Computed mutation scan of a nanobody against an anthranilate synthase component I family protein

The target was an anthranilate synthase component I family protein from Microbacteriaceae, and the sequence used may be one domain of it. Enzymes of this family are best known for an early step in tryptophan biosynthesis. The structures were modelled, and each ranking reflects how a structure prediction model scored the variant's interface; nothing was measured.

Target sequence: MHYSHQAQLSEITGLPVLGESSVTFWTSNAPHIIAARDDAGWSLLESTGSLVGEFVSDNGGFTIVSDDGDAVERFDNWRSAVRHILRRGLRAA

The binder was a nanobody, numbered sequentially along the chain shown.

Starting binder sequence: DVQLVESGGGLVQPGGSLRLSCAASESIFRGSAMAWYRQGPGEQRELVAVIVSPNFIKYADSVKGRFTISRDNAKNMVYLLMSNLRPEDTAVYYCNRGDREPWGQGTQVTVSS

Backbone model:
């Protein structure tokens, strides 16, 4: 049996590229998954598969995208975007 | 608004198969994670399967090995191939982008001997 690392978000060195394995990290007691959606977009999911939020790279930064695809908020780095999604979620938009 | 139209449901015997289809609008759903949900009588809606890309697909434990989700981005279509169906799979099936409004009408799947 193979165990996944219980890596924290700060230990993840980069976003997955389309065609590569997803990245798993832990928040408190719950694993979360970042999966490449396309060349410039990512989905953040709970370990169950439930979509928590999505973000895209643009102009050297990262933008959280709402349920309707509208830009919600922009960050200089992807970890900040992920943390924002985890704290507030797309439903806060 | 995003428009979602589910189809392919019907009455089937236990052990049977069905293929569900979901037509999604061409808006932001092209490329977004897409999922199938189901809701049985008197039950809460539950996640059945999610597909983000060909490299990321997950299933609920109750359907793993029996159901297959797929997508055709050129046609904005999402599919759910259901095999070895059981009475417990009886539900209205919905496709959605992450358990949020708006929802389609769904397609009824009934598994009965």
């Amino acid at each position: 049996m193979h165990y996944s690392h219980q890596a924290q978000l700060s230990e993840i060195t980069g976003l997955p590229v389309l065609g590569e394995s997803s990245v798993t990290f832990w928040t408190s007691n719950a694993p979360h998954i970042i999966a490449a959606r396309d060349d410039a977009g990512w989905s953040l999911l709970e370990s169950t598969g439930s979509l928590v939020g999505e973000f895209v790279s643009d102009n050297g930064g990262f933008t959280i995208v709402s349920d309707d695809g509208d830009a919600v908020e922009r960050f200089d780095n992807w970890r900040s975007a992920v943390r924002h999604i985890l704290r507030r979620g797309l439903r806060a938009a | 608004d995003v428009q979602l139209v589910e189809s392919g449901g019907g009455l089937v015997q236990p052990g049977g198969s069905l293929r569900l289809s979901c037509a999604a609008s061409e808006s932001i759903f092209r490329g977004s994670a897409m999922a199938w949900y189901r809701q049985g009588p008197g039950e809460q809606r539950e996640l059945v399967a999610v597909i983000v890309s060909p490299n990321f697909i997950k299933y609920a434990d109750s359907v793993k090995g029996r159901f297959t989700i797929s997508r055709d981005n050129a046609k904005n279509m999402v599919y759910l191939l259901m095999s070895n169906l059981r009475p417990e799979d009886t539900a209205v099936y919905y496709c959605n982008r992450g358990d949020r409004e708006p929802w389609g009408q769904g397609t009824q799947v009934t598994v009965s001997s």

The target site combined a strand surface with neighboring loops. Its nonpolar part included target Ile33, Ala35, Leu45 and Leu51, with Arg37 and Ser43 nearby. Target Gly49 and Ser50 offered exposed backbone, while Glu54, Asp67 and Asp68 made one side acidic. In the starting model, binder Val52 and Phe56 in CDR2 covered the nonpolar part, Ala33 in CDR1 lay against target Leu51, and Arg97 and Arg100 in CDR3 faced the acidic side. Each design below added mutations to the incumbent, the best design so far.

1. The first design carried V52T/N55E, both in CDR2. It was a far poorer predicted binder, and the incumbent was retained. Binder Val52 had packed against target Ala35, Arg37, Ser43 and Leu45, while the Asn55 side chain had hydrogen-bonded to the backbone of target Gly19. With both replaced, the model gave no placement reliable enough to read contacts from. Threonine is more polar than valine and may suit this largely nonpolar patch less well, but the pair does not separate the two effects.

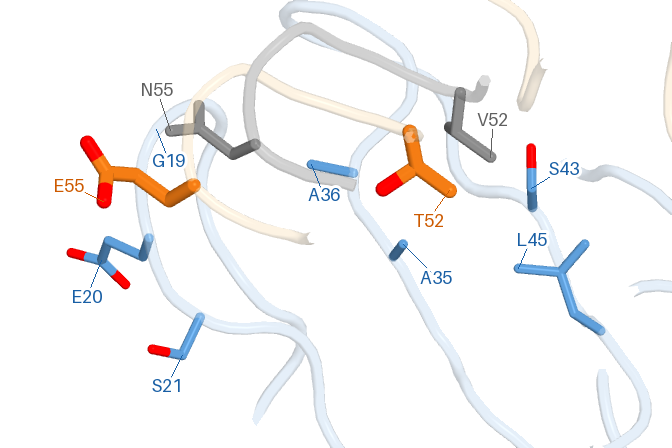
Close-up of V52T/N55E near target Gly19, Ala35, Ser43 and Leu45, with the old side chains gray, the new ones orange and the target residues blue. Only one of the repeated predictions is pictured each time, with dashes for its possible hydrogen bonds; the text counts only contacts that most of the models share.

2. G31N/V52F paired a CDR1 mutation with one in CDR2. The design ranked far lower than the incumbent, which stayed in place. Binder Gly31 had made only slight contact with target Arg37, whereas Val52 had packed across the strand surface. Neither new side chain could be assigned a trustworthy position. Phenylalanine is much bulkier than valine and may have crowded the site, though Asn31 could also have contributed.

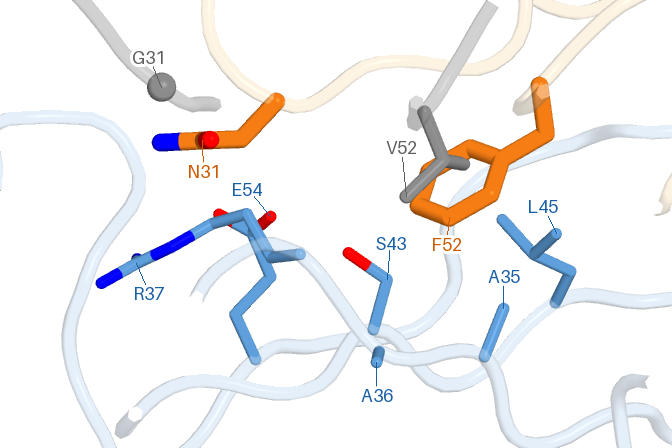
Close-up of G31N/V52F near target Ala35, Arg37, Ser43 and Leu45.

3. A33M/K58R changed CDR1 and CDR2 together. The score was essentially unchanged, and the incumbent was kept. Binder Ala33 had packed on target Leu51 and formed a backbone hydrogen bond to Glu54; Met33 packed on target Leu45 and Leu51 without that bond. Lys58 had hydrogen-bonded through its side chain to the backbone of target Ser47 and packed on Gly49, but Arg58 only grazed Ser22. Methionine's nonpolar side chain plausibly suits the two leucines, although its separate effect is unknown.

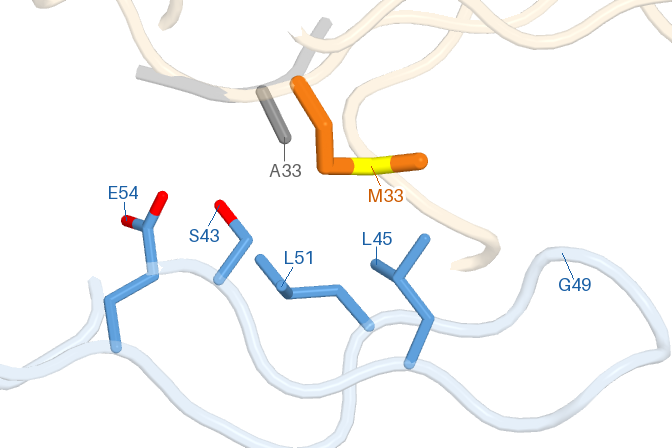
Close-up of A33M near target Leu45, Gly49, Leu51 and Glu54.

4. I28F/D99E combined mutations in CDR1 and CDR3. This gave a predicted gain, and the design became the new incumbent. Neither original residue had held a steady target contact. Phe28 still had none, and Glu99 touched target Ser50 only lightly. These contacts do not explain the improvement, nor can it be assigned to either mutation.

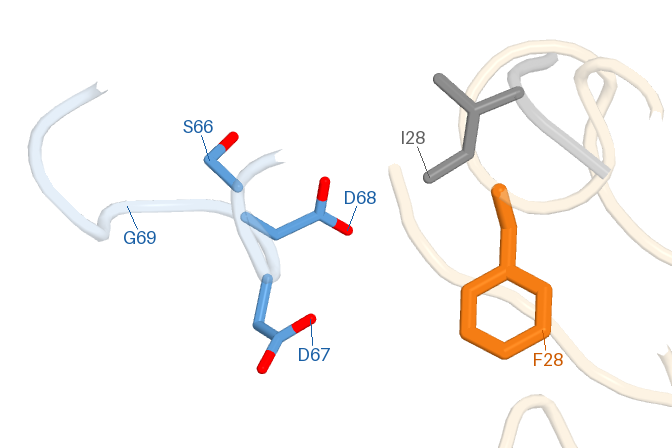
Close-up of I28F near target Ser66, Asp67, Asp68 and Gly69.

5. G31R/F56L altered CDR1 and CDR2. By the score it was greatly inferior, so the incumbent carried on. Binder Phe56 had packed on target Ser22, Ile33, Ala35 and Leu45, and Gly31 had lain lightly against Arg37. The model was too uncertain to show what replaced those contacts. Arg31 would bring a second positive charge near target Arg37, a possible source of repulsion, but the loss of the aromatic ring at position 56 may matter as much.

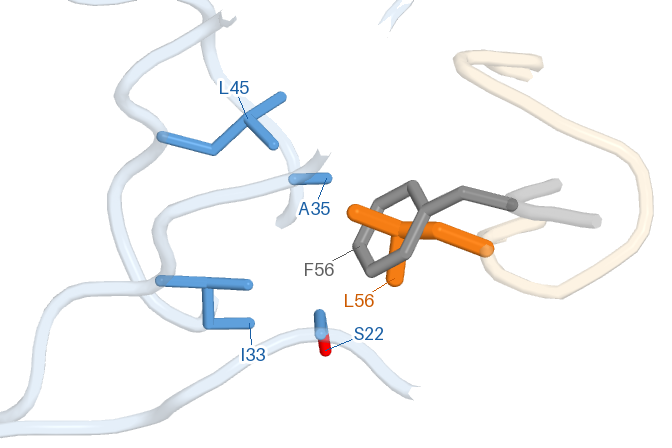
Close-up of F56L near target Ser22, Ile33, Ala35 and Leu45.

6. G31F/K58L again joined CDR1 and CDR2 mutations. The modelled interaction became weaker, and the incumbent was unchanged. Phe31 formed a backbone hydrogen bond to target Arg37, where Gly31 had made slight contact. Leu58 lost the lysine side chain's hydrogen bond to the Ser47 backbone and only brushed target Ile33, Ser47 and Gly49. Binder Arg97 also gained packing on Asp67. The contacts do not reveal which mutation was responsible for the lower score.

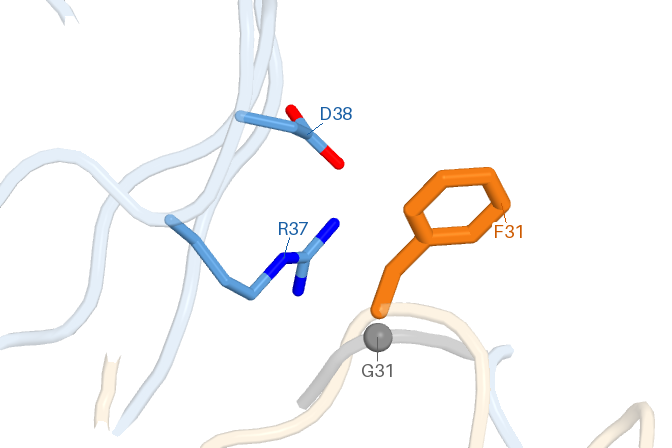
Close-up of G31F near target Arg37 and Asp38.

7. G31S tested the CDR1 position alone. It produced a predicted loss, leaving the incumbent in place. Ser31 formed a backbone hydrogen bond to target Arg37 in place of glycine's light contact. That apparent gain did not raise the score, and the listed contacts do not explain why.

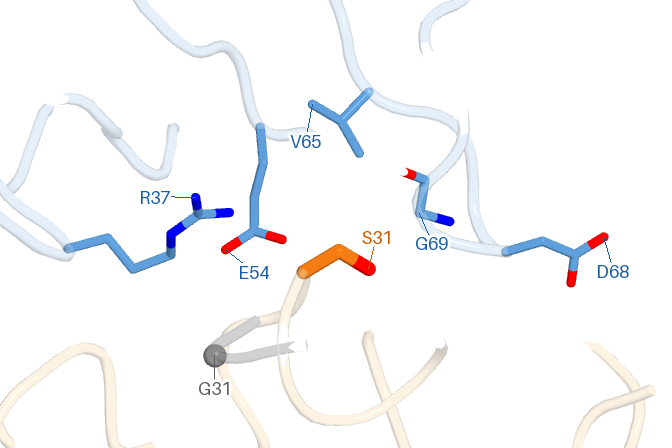
Close-up of G31S near target Arg37, Glu54 and Asp68, with the old binder laid onto the new pose.

8. S53N/E99G changed CDR2 and CDR3. The design was a poorer predicted binder, and the incumbent was retained. Binder Ser53 had lightly touched target Leu18, Ala36 and Arg37; the Asn53 side chain hydrogen-bonded to the Ala36 backbone. Gly99 lost glutamate's slight contact with Ser50. Elsewhere, Arg97 packed on target Leu51 and Asp67, and binder Gly98 formed a backbone-to-backbone hydrogen bond with Leu51. However, Ala33 lost its contacts with Leu51 and Glu54, and Leu47 lost packing on Gly49. Those losses may have outweighed the new contacts, but the two mutations cannot be told apart.

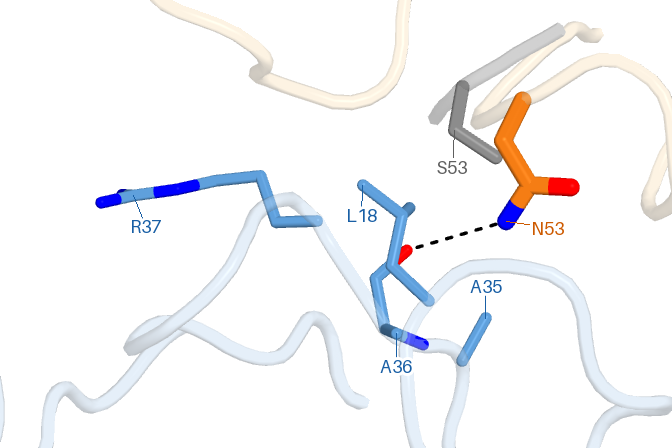
Close-up of S53N near target Leu18, Ala35, Ala36 and Arg37.

9. A33D placed an acidic residue in CDR1. The score fell sharply, and the incumbent stood. Binder Ala33 had packed on target Leu51 and made a backbone hydrogen bond to Glu54. No dependable arrangement emerged for Asp33. Its negative charge would lie near target Glu54, so repulsion is a reasonable inference.

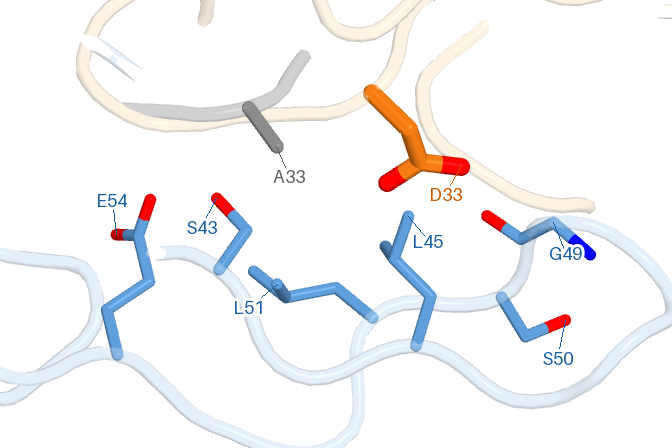
Close-up of A33D near target Leu45, Gly49, Leu51 and Glu54.

10. K58L/R97T paired CDR2 with CDR3. It ranked lower, and the incumbent was not replaced. Leu58 lost the lysine side chain's hydrogen bond to the Ser47 backbone and kept only light contacts with target Ile33, Ser47 and Gly49. In the incumbent, Arg97 had lightly touched target Leu51, Ser66 and Asp67; Thr97 still grazed Leu51 and Asp67. Binder Gly31 gained a backbone hydrogen bond to Arg37, and Arg100 gained packing on Asp68. Removing a positive charge near target Asp67 may have contributed, but the mutations were not separated.

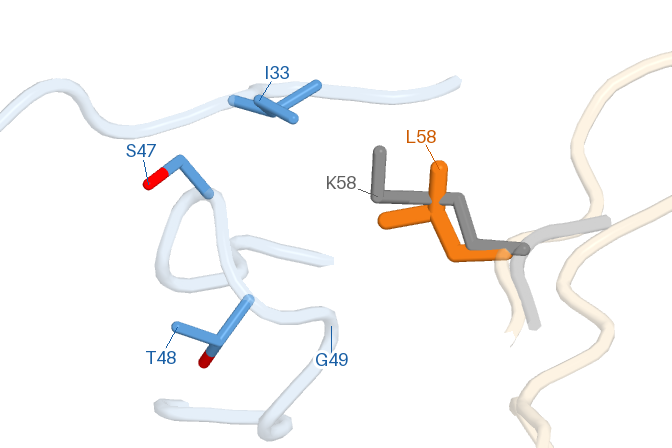
Close-up of K58L near target Ile33, Ser47, Thr48 and Gly49.

11. G98W introduced a large aromatic side chain in CDR3. The result was a large predicted loss, with the incumbent retained. Binder Gly98 had only lightly touched target Leu51, and the tryptophan variant had no interpretable interface. The much larger side chain probably did not fit in this close space.

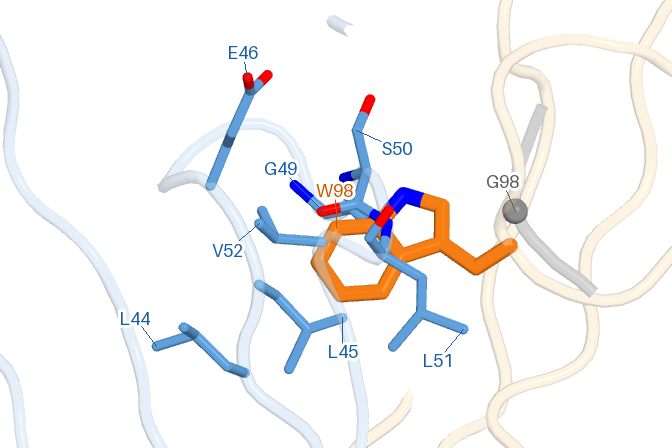
Close-up of G98W near target Leu45, Gly49, Ser50 and Leu51, with the variant laid onto the earlier design's pose.

12. G98L tested a smaller nonpolar replacement at the same CDR3 position. It too was much inferior by the score, and the incumbent remained. Glycine's slight contact with target Leu51 gave way to a model whose placement could not be relied on. Even leucine may be too large here.

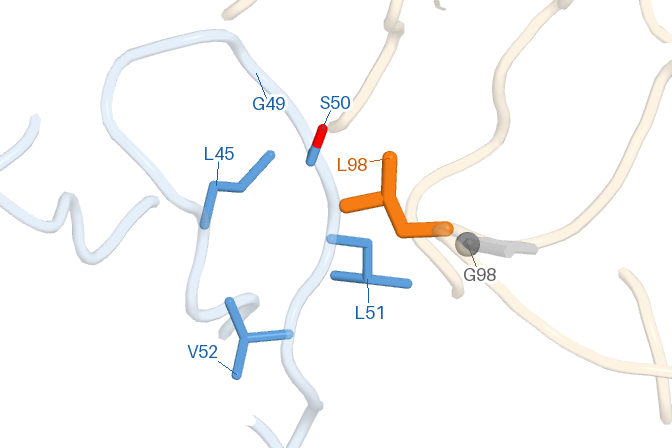
Close-up of G98L near target Leu45, Gly49, Ser50 and Leu51, with the variant laid onto the earlier design's pose.

13. R97Y replaced a charged CDR3 side chain with an aromatic one. The modelled interaction weakened greatly, so the incumbent was kept. Binder Arg97 had made light contacts with target Leu51, Ser66 and Asp67. For Tyr97, the prediction was too unsure to define any. Loss of positive charge beside the acidic target surface is a plausible reason.

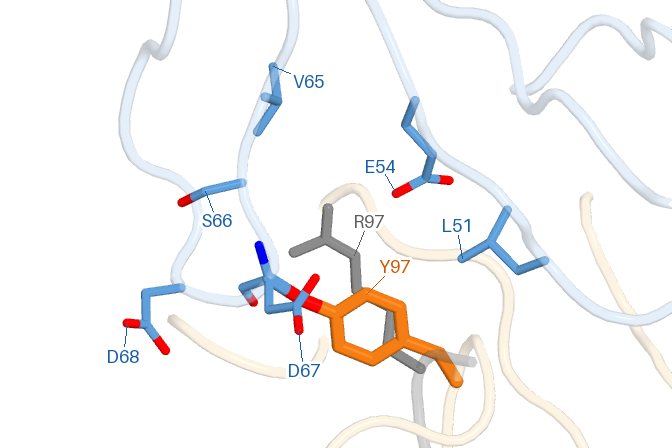
Close-up of R97Y near target Leu51, Glu54, Ser66 and Asp67.

14. V50T made a small change in CDR2. It was superior by the score and became the new incumbent. Binder Val50 had packed on target Gly49. Thr50 kept that packing and added a side-chain hydrogen bond to the Gly49 backbone, while binder Leu47 gained packing on Ser50. Threonine is close to valine in size but can hydrogen-bond, which may account for the gain.

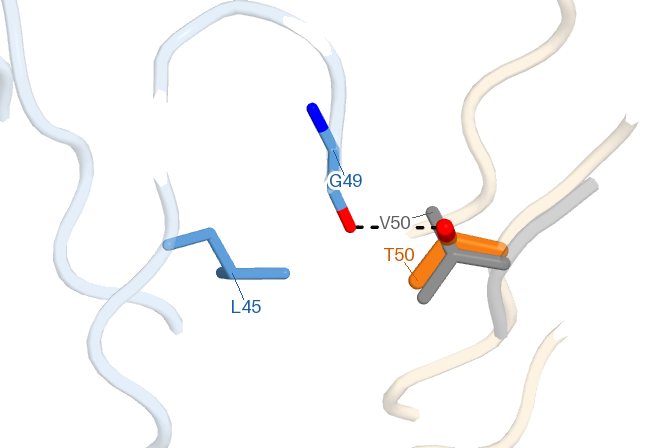
Close-up of V50T near target Leu45 and Gly49.

15. T50Y enlarged the same CDR2 side chain. The design was a drastically poorer predicted binder, and the incumbent held. Thr50 had packed on target Gly49 and hydrogen-bonded to its backbone; with Tyr50, the interface could not be modelled with confidence. Tyrosine also has a hydroxyl group, so its much greater size is the likelier problem.

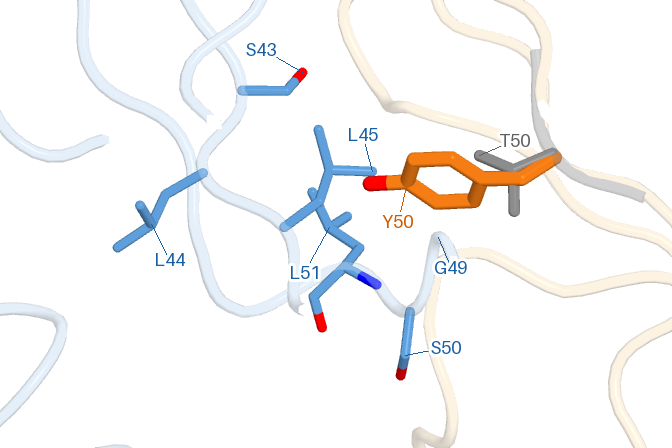
Close-up of T50Y near target Leu45, Gly49, Ser50 and Leu51, with the variant laid onto the earlier design's pose.

16. K58V replaced a long, charged CDR2 side chain with a short, nonpolar one. A predicted gain followed, and this design became the new incumbent. Lys58 had hydrogen-bonded through its side chain to the Ser47 backbone and packed on target Ser47 and Thr48. Val58 instead packed on Gly49, while binder Phe56 lost packing on Leu45. A compact nonpolar side chain may suit the surface at Gly49 better, despite the lost contacts.

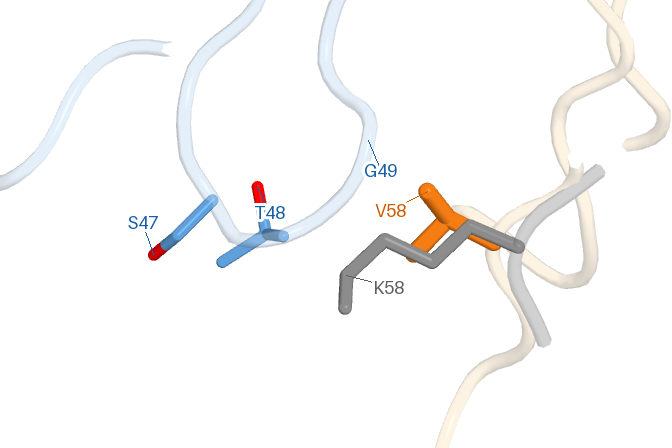
Close-up of K58V near target Ser47, Thr48 and Gly49.

17. R100L removed a positive charge from CDR3. The score barely moved, and the incumbent was retained. Binder Arg100 had packed on target Asp67, hydrogen-bonded through its side chain to the Asp67 backbone and formed a salt bridge with Asp68. Leu100 kept only the packing on Asp67. The contacts do not show what offset the lost polar interactions.

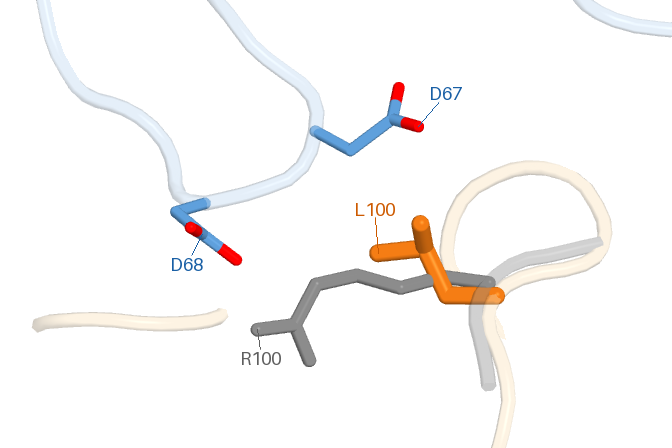
Close-up of R100L near target Asp67 and Asp68.

18. V58L lengthened the nonpolar CDR2 side chain. It ranked level with the incumbent, which was not replaced. Both Val58 and Leu58 packed on target Gly49, and with leucine, binder Phe56 regained packing on Leu45. The similar nonpolar character of the two side chains fits the even result.

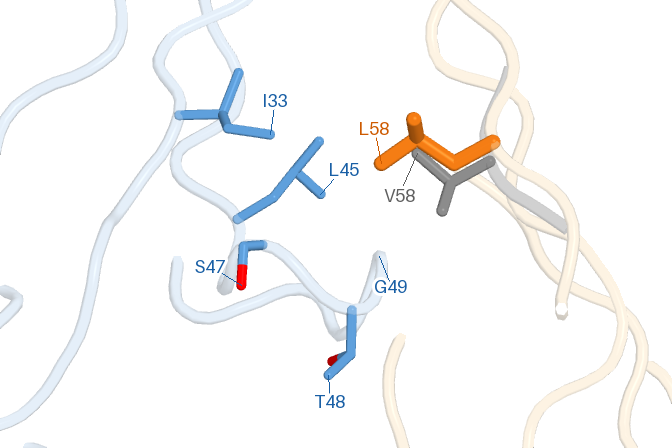
Close-up of V58L near target Ile33, Leu45, Ser47 and Gly49.

The best-ranked design overall was the K58V design, which also carried I28F, D99E and V50T. It ranked far above the starting design, although confidence in its predicted interface was only moderate.

Final binder sequence: DVQLVESGGGLVQPGGSLRLSCAASESFFRGSAMAWYRQGPGEQRELVATIVSPNFIVYADSVKGRFTISRDNAKNMVYLLMSNLRPEDTAVYYCNRGEREPWGQGTQVTVSS

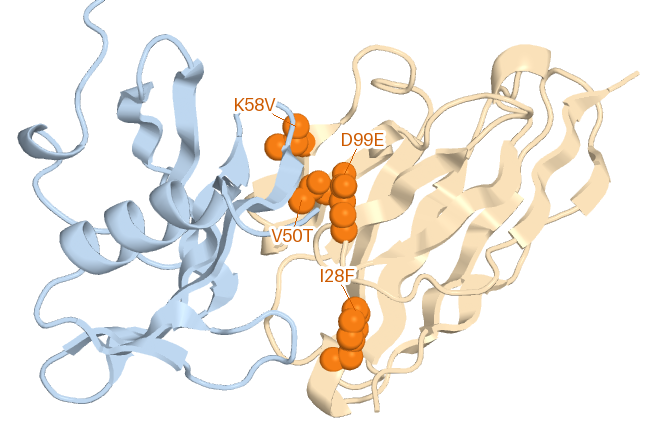
The whole final complex, with the target pale blue, the binder pale orange and the side chains that differ from the start shown as orange spheres.

The predictions favored a binder whose CDR2 matches the target's strand surface closely. Position 50 did best with threonine, small enough to pack on target Gly49 and able to hydrogen-bond to its backbone; tyrosine was strongly disfavored. Position 58 favored compact nonpolar side chains, with valine better than lysine and leucine equal to valine in the later background. Val52 and Phe56 covered the nonpolar patch, and their replacements fared badly, but only in paired designs.

In CDR1, position 33 favored a nonpolar side chain: alanine worked, methionine was tolerated alongside K58R, and aspartate was strongly disfavored near target Glu54. Glycine was the best residue tried at position 31, though only serine was tested alone. In CDR3, Gly98 appeared to need its small size, and arginine was preferred at position 97 near target Asp67. At position 100, arginine and leucine scored alike, so a salt bridge there was not essential to the prediction. The benefit of I28F/D99E remains unexplained. Overall, the predictions advise against bulk at positions 50 and 98 and against negative charge at position 33.